Designing a Minibinder for the Thioesterase YigI

A tryptophan on a strand of YigI, the medium/long-chain acyl-CoA thioesterase that is our target, is the landmark of a site that also includes helices and loops. The binder is a helical miniprotein of 83 residues. All structures and binding effects described here come from computer prediction, not from experiment.

Target sequence: MDQKTLEHLPPIHHHLGGHNIYWNDKNTELTIHYTALESFTNPRGTVEGGMICAMLDDVMGLFAFLANDSKPATTINLTMDFLRPCAVGEVLTKCRFIKQGKTVLNLESEAWQNNKMIARSTANFLVLD

Starting binder: MSVEEMPPKLRRLFDLIVAARESKARADGKSERQIQYAKNMLTVAASLGRLLDSGPRILAEGFIGMSKEEAKAYIDEVKRDLQ

Co-folded model of the target and the binder:
Amino acid sequence: MDQKTLEHLPPIHHHLGGHNIYWNDKNTELTIHYTALESFTNPRGTVEGGMICAMLDDVMGLFAFLANDSKPATTINLTMDFLRPCAVGEVLTKCRFIKQGKTVLNLESEAWQNNKMIARSTANFLVLD
Amino acid sequence: MSVEEMPPKLRRLFDLIVAARESKARADGKSERQIQYAKNMLTVAASLGRLLDSGPRILAEGFIGMSKEEAKAYIDEVKRDLQ
């Protein structure tokens, strides 16, 4: 994705450090890279869990639009499992459908750092149109 | 493919899809912020190869004088010309 197209992504995506967004070969899974900043850390020096949650909500929200006929959607709920501490630096996220309903989209996503899963999420999104 | 790299025929189609989405949003009473968000997300969708599947619905809803059947035919013609 070129730099000018990146400017059309929501400001929150850029605030979270989002960069580099692409589909897998089958167009079933969206990947977004994030650069977690020092300012995202808790007092112990690891990235705040809420910031990882925001990254996963971001990739799932973009996926919900892009993979569902360009229909806007909003988060109903999301559940987080925090599996490993997240360090400052690169975080890779992935998102796919669990179930693509007409009104409710059920999604799963995961966050990776240094080739280890650091968090995972499931969520439901409400299609707004 | 970025919007700036689109062949002229595809770019004209993209611009029409964006205009149709905007027209519908204005008719529905959406705010300028909501309209700009919708336009931005169509640009992202186009760059990621996800625009043309929703194009017929968007064009037909957008008060631009196209039926759904006419919109589909136009998009199919553009797709053929790009192959």

The binder's second helix lies along the target from His8 to Trp23, while its third helix meets the target loop running from Asp69 to Lys71. Each design edits the incumbent, the best design so far, and is compared with it.

Design 1. Binder Arg50, in a loop, is changed to Tyr. The arginine rests on target Trp23 and hydrogen-bonds to the backbone of Asn27. The edit is predicted to be very harmful. No reliable binding arrangement emerges, perhaps because a rigid, neutral ring cannot replace a flexible, positive side chain beside the tryptophan.

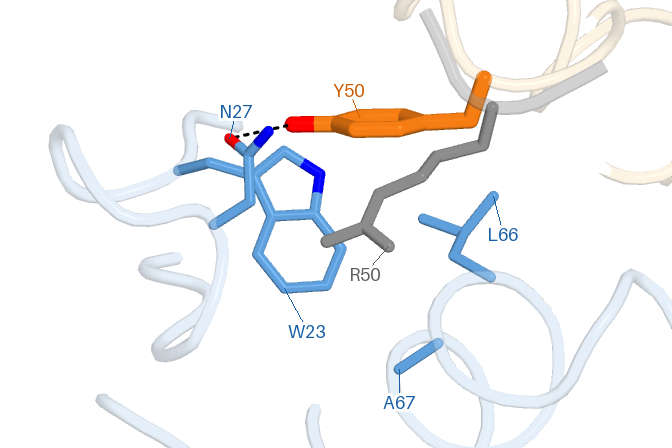
Arg50 to Tyr near target Trp23 and Asn27, with the old side chain gray, the new one orange and target residues blue. Dashes in these pictures mark polar contacts in a single prediction; the text counts only contacts that most of the models share.

Design 2. The edit is Leu48 to Met in the binder's second helix. The leucine contacts target Met1, Ile21 and Leu66, and shares a backbone hydrogen bond with Trp23. The change is predicted to be helpful and becomes the incumbent. Methionine keeps those interactions and adds packing against Tyr22 and Trp23, although binder Met41 loses target Leu62. The longer, unbranched chain probably fits this hydrophobic patch better.

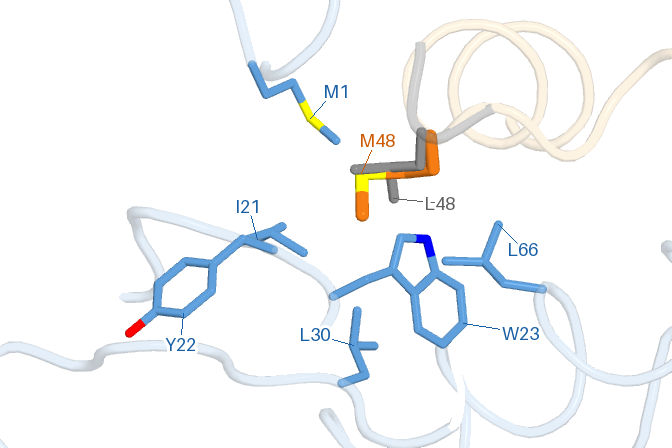
Leu48 to Met among target Met1, Ile21, Tyr22, Trp23 and Leu66.

Design 3. Binder Asn40, which lies against target His8, becomes Gln. The prediction is neutral, so the incumbent stays. Glutamine makes the same contact, suggesting that either amide serves.

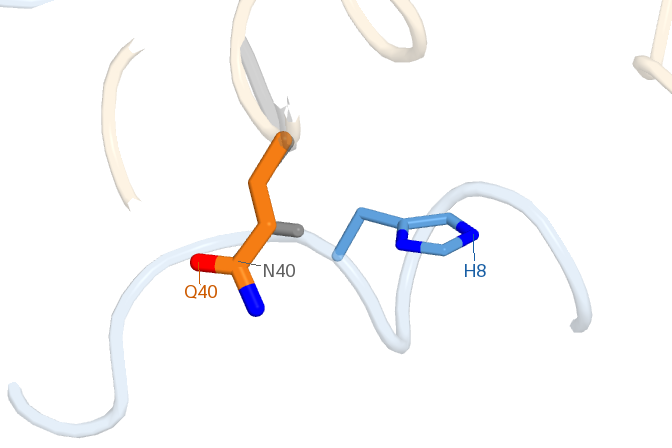
Asn40 to Gln beside target His8.

Design 4. Binder Ala45, only grazing target Phe65, Leu66 and Ser70, becomes Asn. This is predicted to be harmful. Asparagine packs against Leu66 and hydrogen-bonds to its backbone and to Ser70, but binder Glu4 loses its salt bridge to target Lys4, and binder Met48 its backbone bond to Trp23. The larger side chain may shift the helix, gaining local bonds at the expense of others.

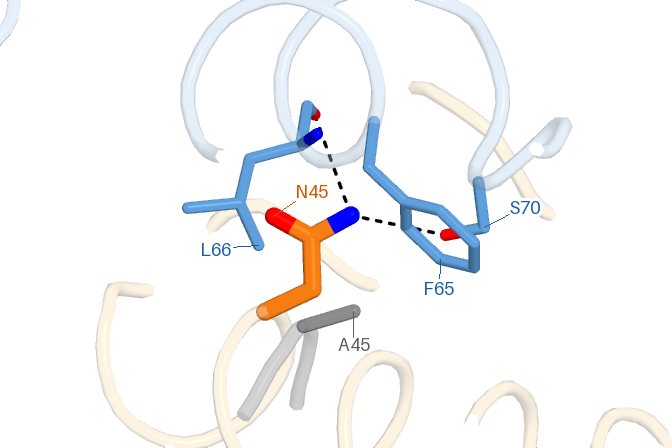
Ala45 to Asn near target Phe65, Leu66 and Ser70.

Design 5. Two binder edits come together: Tyr37 to His and Ile58 to Met. The tyrosine brushes target Pro10, and the isoleucine brushes Ser70. The pair is predicted to be harmful. His37 finds no lasting partner, Met58 remains marginal, and binder Ser2 loses its hydrogen bond to target Asp2. The blame cannot be assigned to either edit.

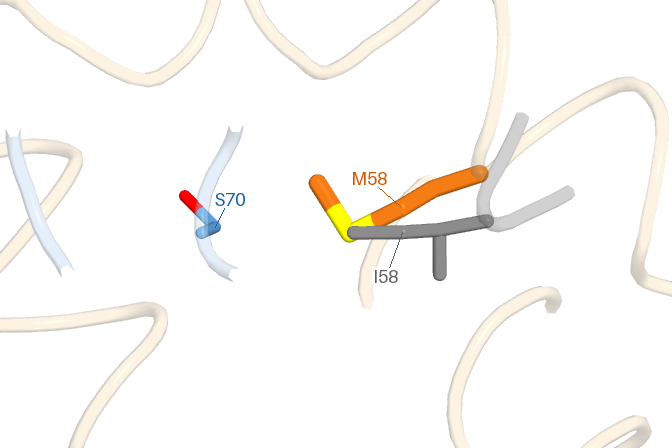
Ile58 to Met beside target Ser70.

Design 6. Binder Ile58, at the fringe of target Ser70, is now changed to Leu. The model again predicts harm. Leucine has no persistent target contact, but losing so faint a touch hardly explains the result.

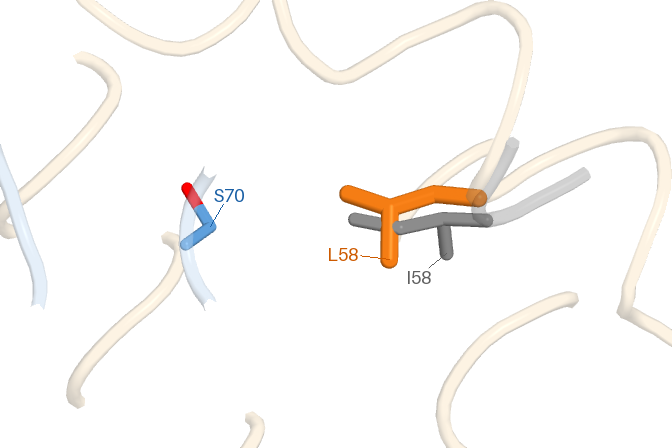
Ile58 to Leu beside target Ser70.

Design 7. Binder Val44 goes to Tyr and Met48 to Glu. The valine sits against target His8 and Leu9, and the methionine occupies the patch around Trp23. Together the edits are predicted to be severely harmful, and the model cannot place the binder with confidence. Crowding by the ring or burial of a charge among hydrophobic residues could each be responsible.

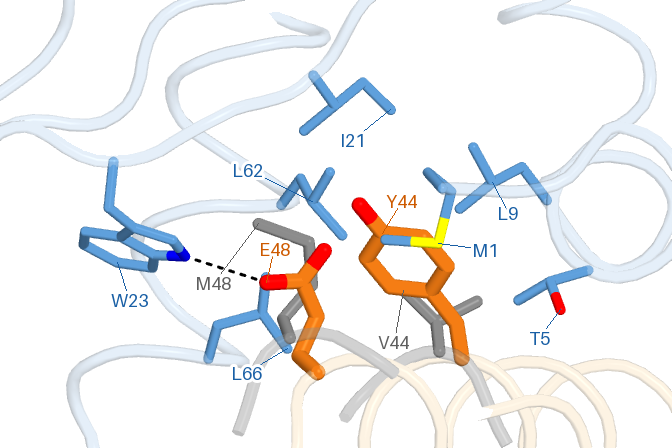
Val44 to Tyr and Met48 to Glu near target Leu9, Ile21, Trp23 and Leu66.

Design 8. The binder edits are Met41 to Thr and Thr43 to Gln, at positions touching target Phe65 and His8, respectively. Great harm is predicted, with no dependable model of the complex. Threonine may be too short to cover the phenylalanine, though its effect cannot be separated from the glutamine's.

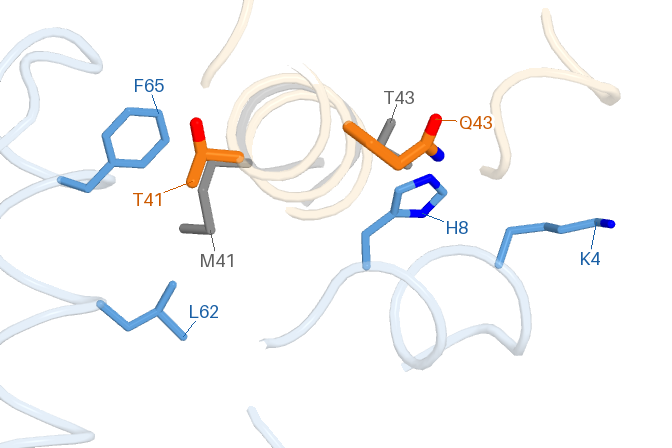
Met41 to Thr and Thr43 to Gln near target His8 and Phe65.

Design 9. Binder Met41, against target Phe65, becomes Arg, while Ser54, which contacts target Asp69 and hydrogen-bonds to Ser70, becomes Ala. The combination is predicted to be harmful. Arg41 reaches Leu62 as well as Phe65, and Ala54 still touches Asp69, but the Ser70 bond disappears, as does binder Glu4's salt bridge. Either the missing hydroxyl or a charge on a nonpolar surface may be the cause.

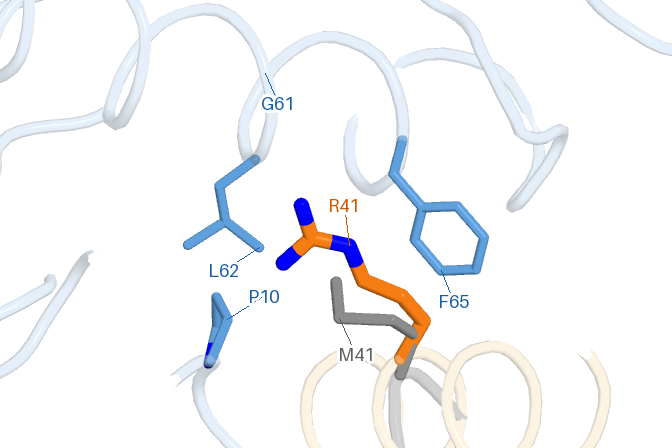
Met41 to Arg near target Pro10, Leu62 and Phe65.

Design 10. In the binder's first helix, Arg21 hydrogen-bonds to the backbone of target Ser70. Changing it to Lys is predicted to be harmless but no improvement, and arginine stays. Lysine makes no stable contact, so that bond appears dispensable.

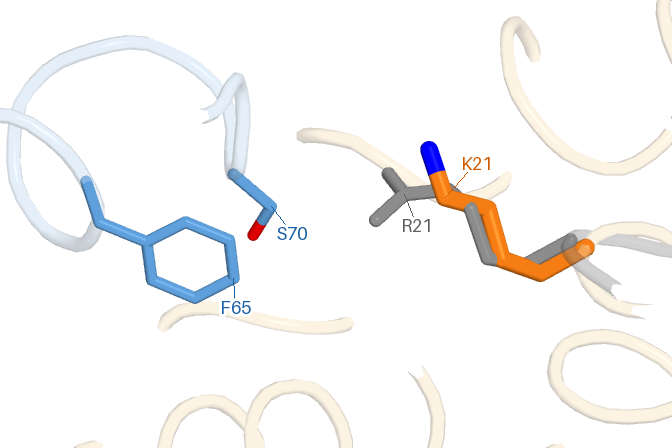
Arg21 to Lys near target Phe65 and Ser70.

Design 11. Binder Tyr37 goes to Trp and Asp53 to Glu. The old residues only skim target Pro10 and Asp69, respectively. The pair is predicted to be helpful, and both edits enter the incumbent. Trp37 spreads across target His8, Leu9, Pro10 and Pro11, while Glu53 stays peripheral. Proline rings pack well on aromatic faces, making the tryptophan a plausible contributor, but neither edit is tested alone.

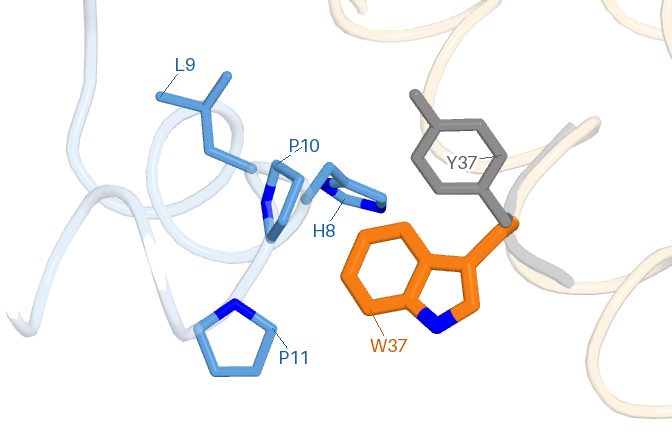
Tyr37 to Trp against target His8, Leu9, Pro10 and Pro11.

Design 12. The edit is Arg57 to Lys in the binder's third helix. The arginine forms a salt bridge with target Asp69, hydrogen-bonds to its backbone and packs against Lys71 despite their like charges. The swap is predicted to be very harmful. Lysine loses these interactions yet remains near the charge of Lys71. Binder Met41 gains target Pro10 and Leu62, while Met48 loses Leu66. Positive charge seems insufficient without arginine's reach and its broad, hydrogen-bonding guanidinium group.

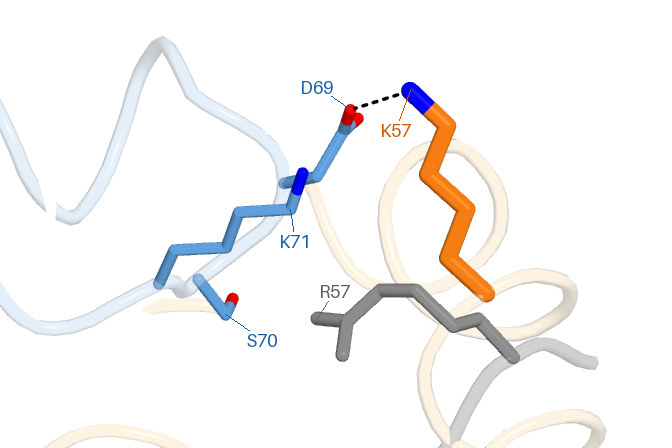
Arg57 to Lys beside target Asp69, Ser70 and Lys71.

Design 13. Binder Arg57, the partner of target Asp69 and Lys71, next becomes Ser. This is predicted to be harmful. Serine holds no lasting contact with the loop. Its smaller penalty than lysine's may reflect losing the same bonds without leaving an unpaired charge near Lys71.

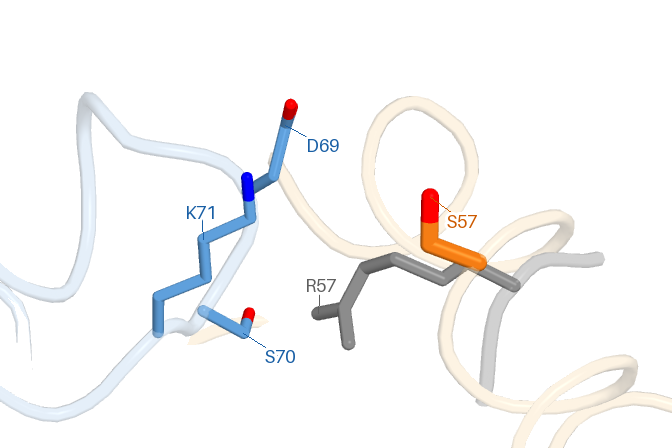
Arg57 to Ser beside target Asp69, Ser70 and Lys71.

Design 14. Binder Met48, nestled among target Met1, Ile21, Tyr22, Trp23 and Leu66, returns to Leu. The reversal is predicted to be strongly harmful. Leucine gives up Tyr22 and Trp23, backbone bond included, and binder Trp37 loses target Leu9 and Pro11. Binder Met41 regains Leu62 and Ser47 hydrogen-bonds to target Thr5, without making up the loss. Methionine may therefore help seat the whole helix.

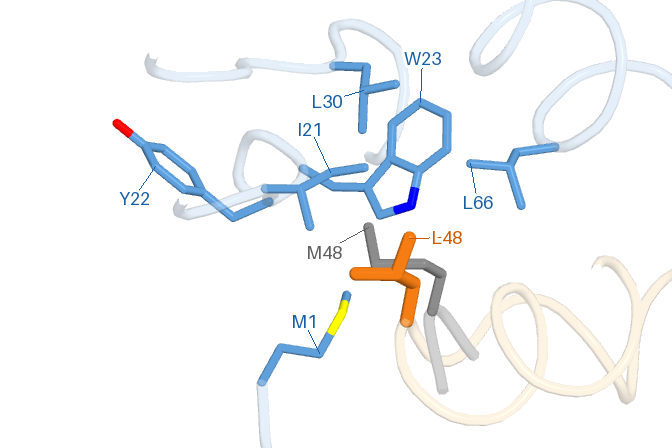
Met48 to Leu among target Met1, Ile21, Tyr22, Trp23 and Leu66.

Design 15. Binder Ser47, which rests on target Thr5, becomes Asp. The edit is predicted to be helpful and joins the incumbent. Aspartate packs against Met1 and Thr5 and hydrogen-bonds to Thr5 and the backbone of target Asp2, while binder Ser2 trades its bond to Asp2 for packing. Carboxylates suit the exposed backbone amides near the start of a helix, which probably outweighs repulsion from Asp2's side chain.

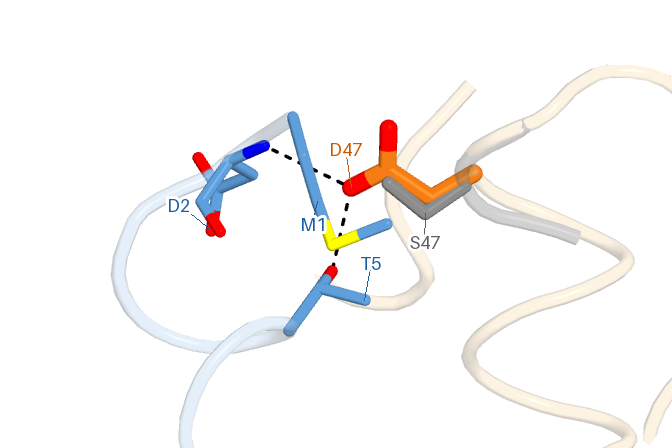
Ser47 to Asp beside target Met1, Asp2 and Thr5.

Design 16. Binder Ala45, lightly touching target Phe65, Leu66 and Ser70, goes to Gly, and Arg57, bound to target Asp69, goes to Gln. The predicted harm is large, and no trustworthy complex results. Glutamine cannot form the salt bridge and glycine tends to loosen helices, so either may contribute.

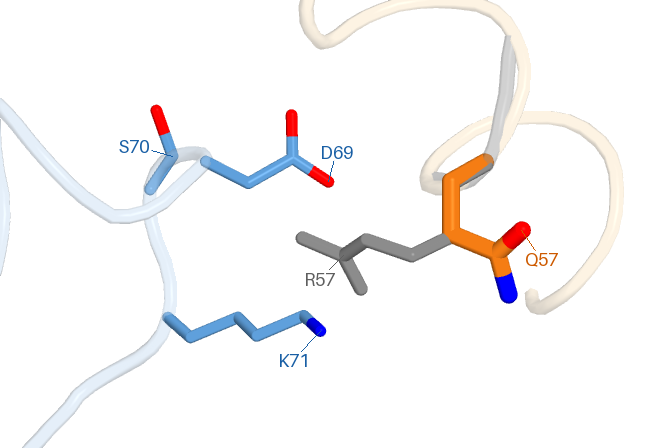
Arg57 to Gln, laid onto the incumbent's pose, near target Asp69, Ser70 and Lys71.

Design 17. Binder Arg50, now lying against target Trp23 and Leu66, becomes Lys. This is predicted to be harmless, with no gain, and the incumbent stands. Lysine keeps both contacts. Given the result with tyrosine, a long, flexible, positive side chain seems to be what matters here.

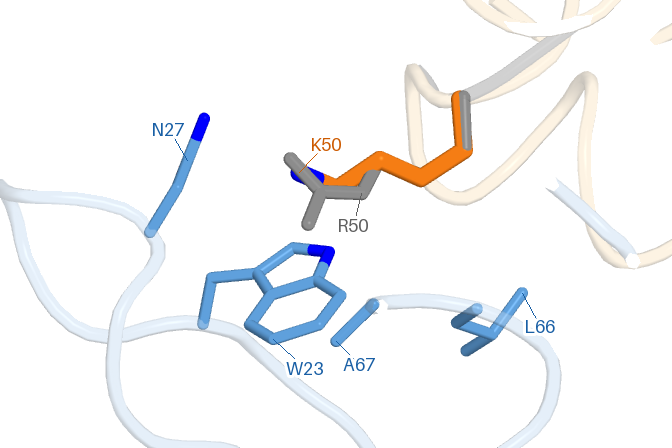
Arg50 to Lys near target Trp23 and Leu66.

Design 18. Binder Glu53, a loop residue just brushing target Leu66 and Asp69, becomes Leu. The model predicts this to be harmful. Leucine only grazes Asp69. Such faint contacts offer little explanation, though a hydrophobic group may be poorly suited to this edge position.

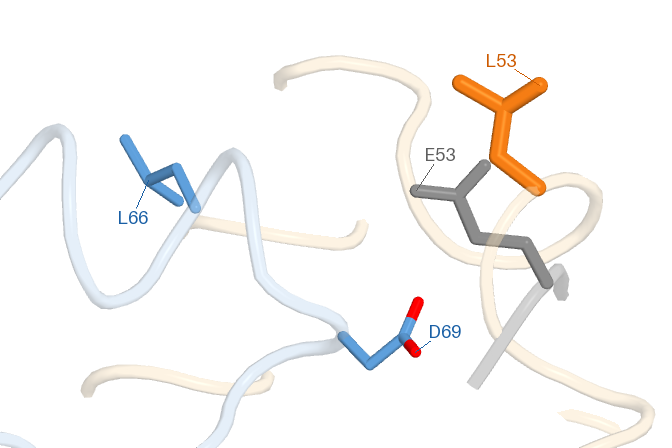
Glu53 to Leu near target Leu66 and Asp69.

The best overall is design 15, which carries Tyr37 to Trp, Ser47 to Asp, Leu48 to Met and Asp53 to Glu. Its predicted binding is far better than the starting binder's, and its interface is modelled with confidence.

Final binder: MSVEEMPPKLRRLFDLIVAARESKARADGKSERQIQWAKNMLTVAADMGRLLESGPRILAEGFIGMSKEEAKAYIDEVKRDLQ

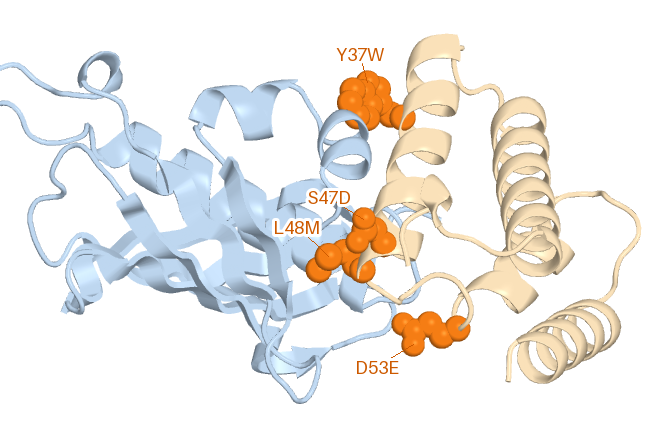
The final complex, with the target pale blue, the binder pale orange and side chains that differ from the start as orange spheres.

Against YigI, the predictions favor a flexible hydrophobic methionine at binder position 48 for the patch around target Trp23, and arginine specifically at 57 for target Asp69. They also favor aspartate at 47, bonding to target Thr5 and the Asp2 backbone, and arginine or lysine at 50. Tryptophan at 37 covers the target's prolines, though its benefit is seen only alongside binder Glu53. Binder Met41, Thr43, Val44 and Ser54 complete the interface and are best retained, on evidence from paired edits only. Position 40 accepts either amide, and position 21 either arginine or lysine.

The predictions disfavor tyrosine at 50, asparagine in place of the small Ala45, lysine or serine at 57, and leucine at 48, 53 or 58. They also caution against trusting a similar side chain, or a new hydrogen bond, without checking what it costs elsewhere in the interface.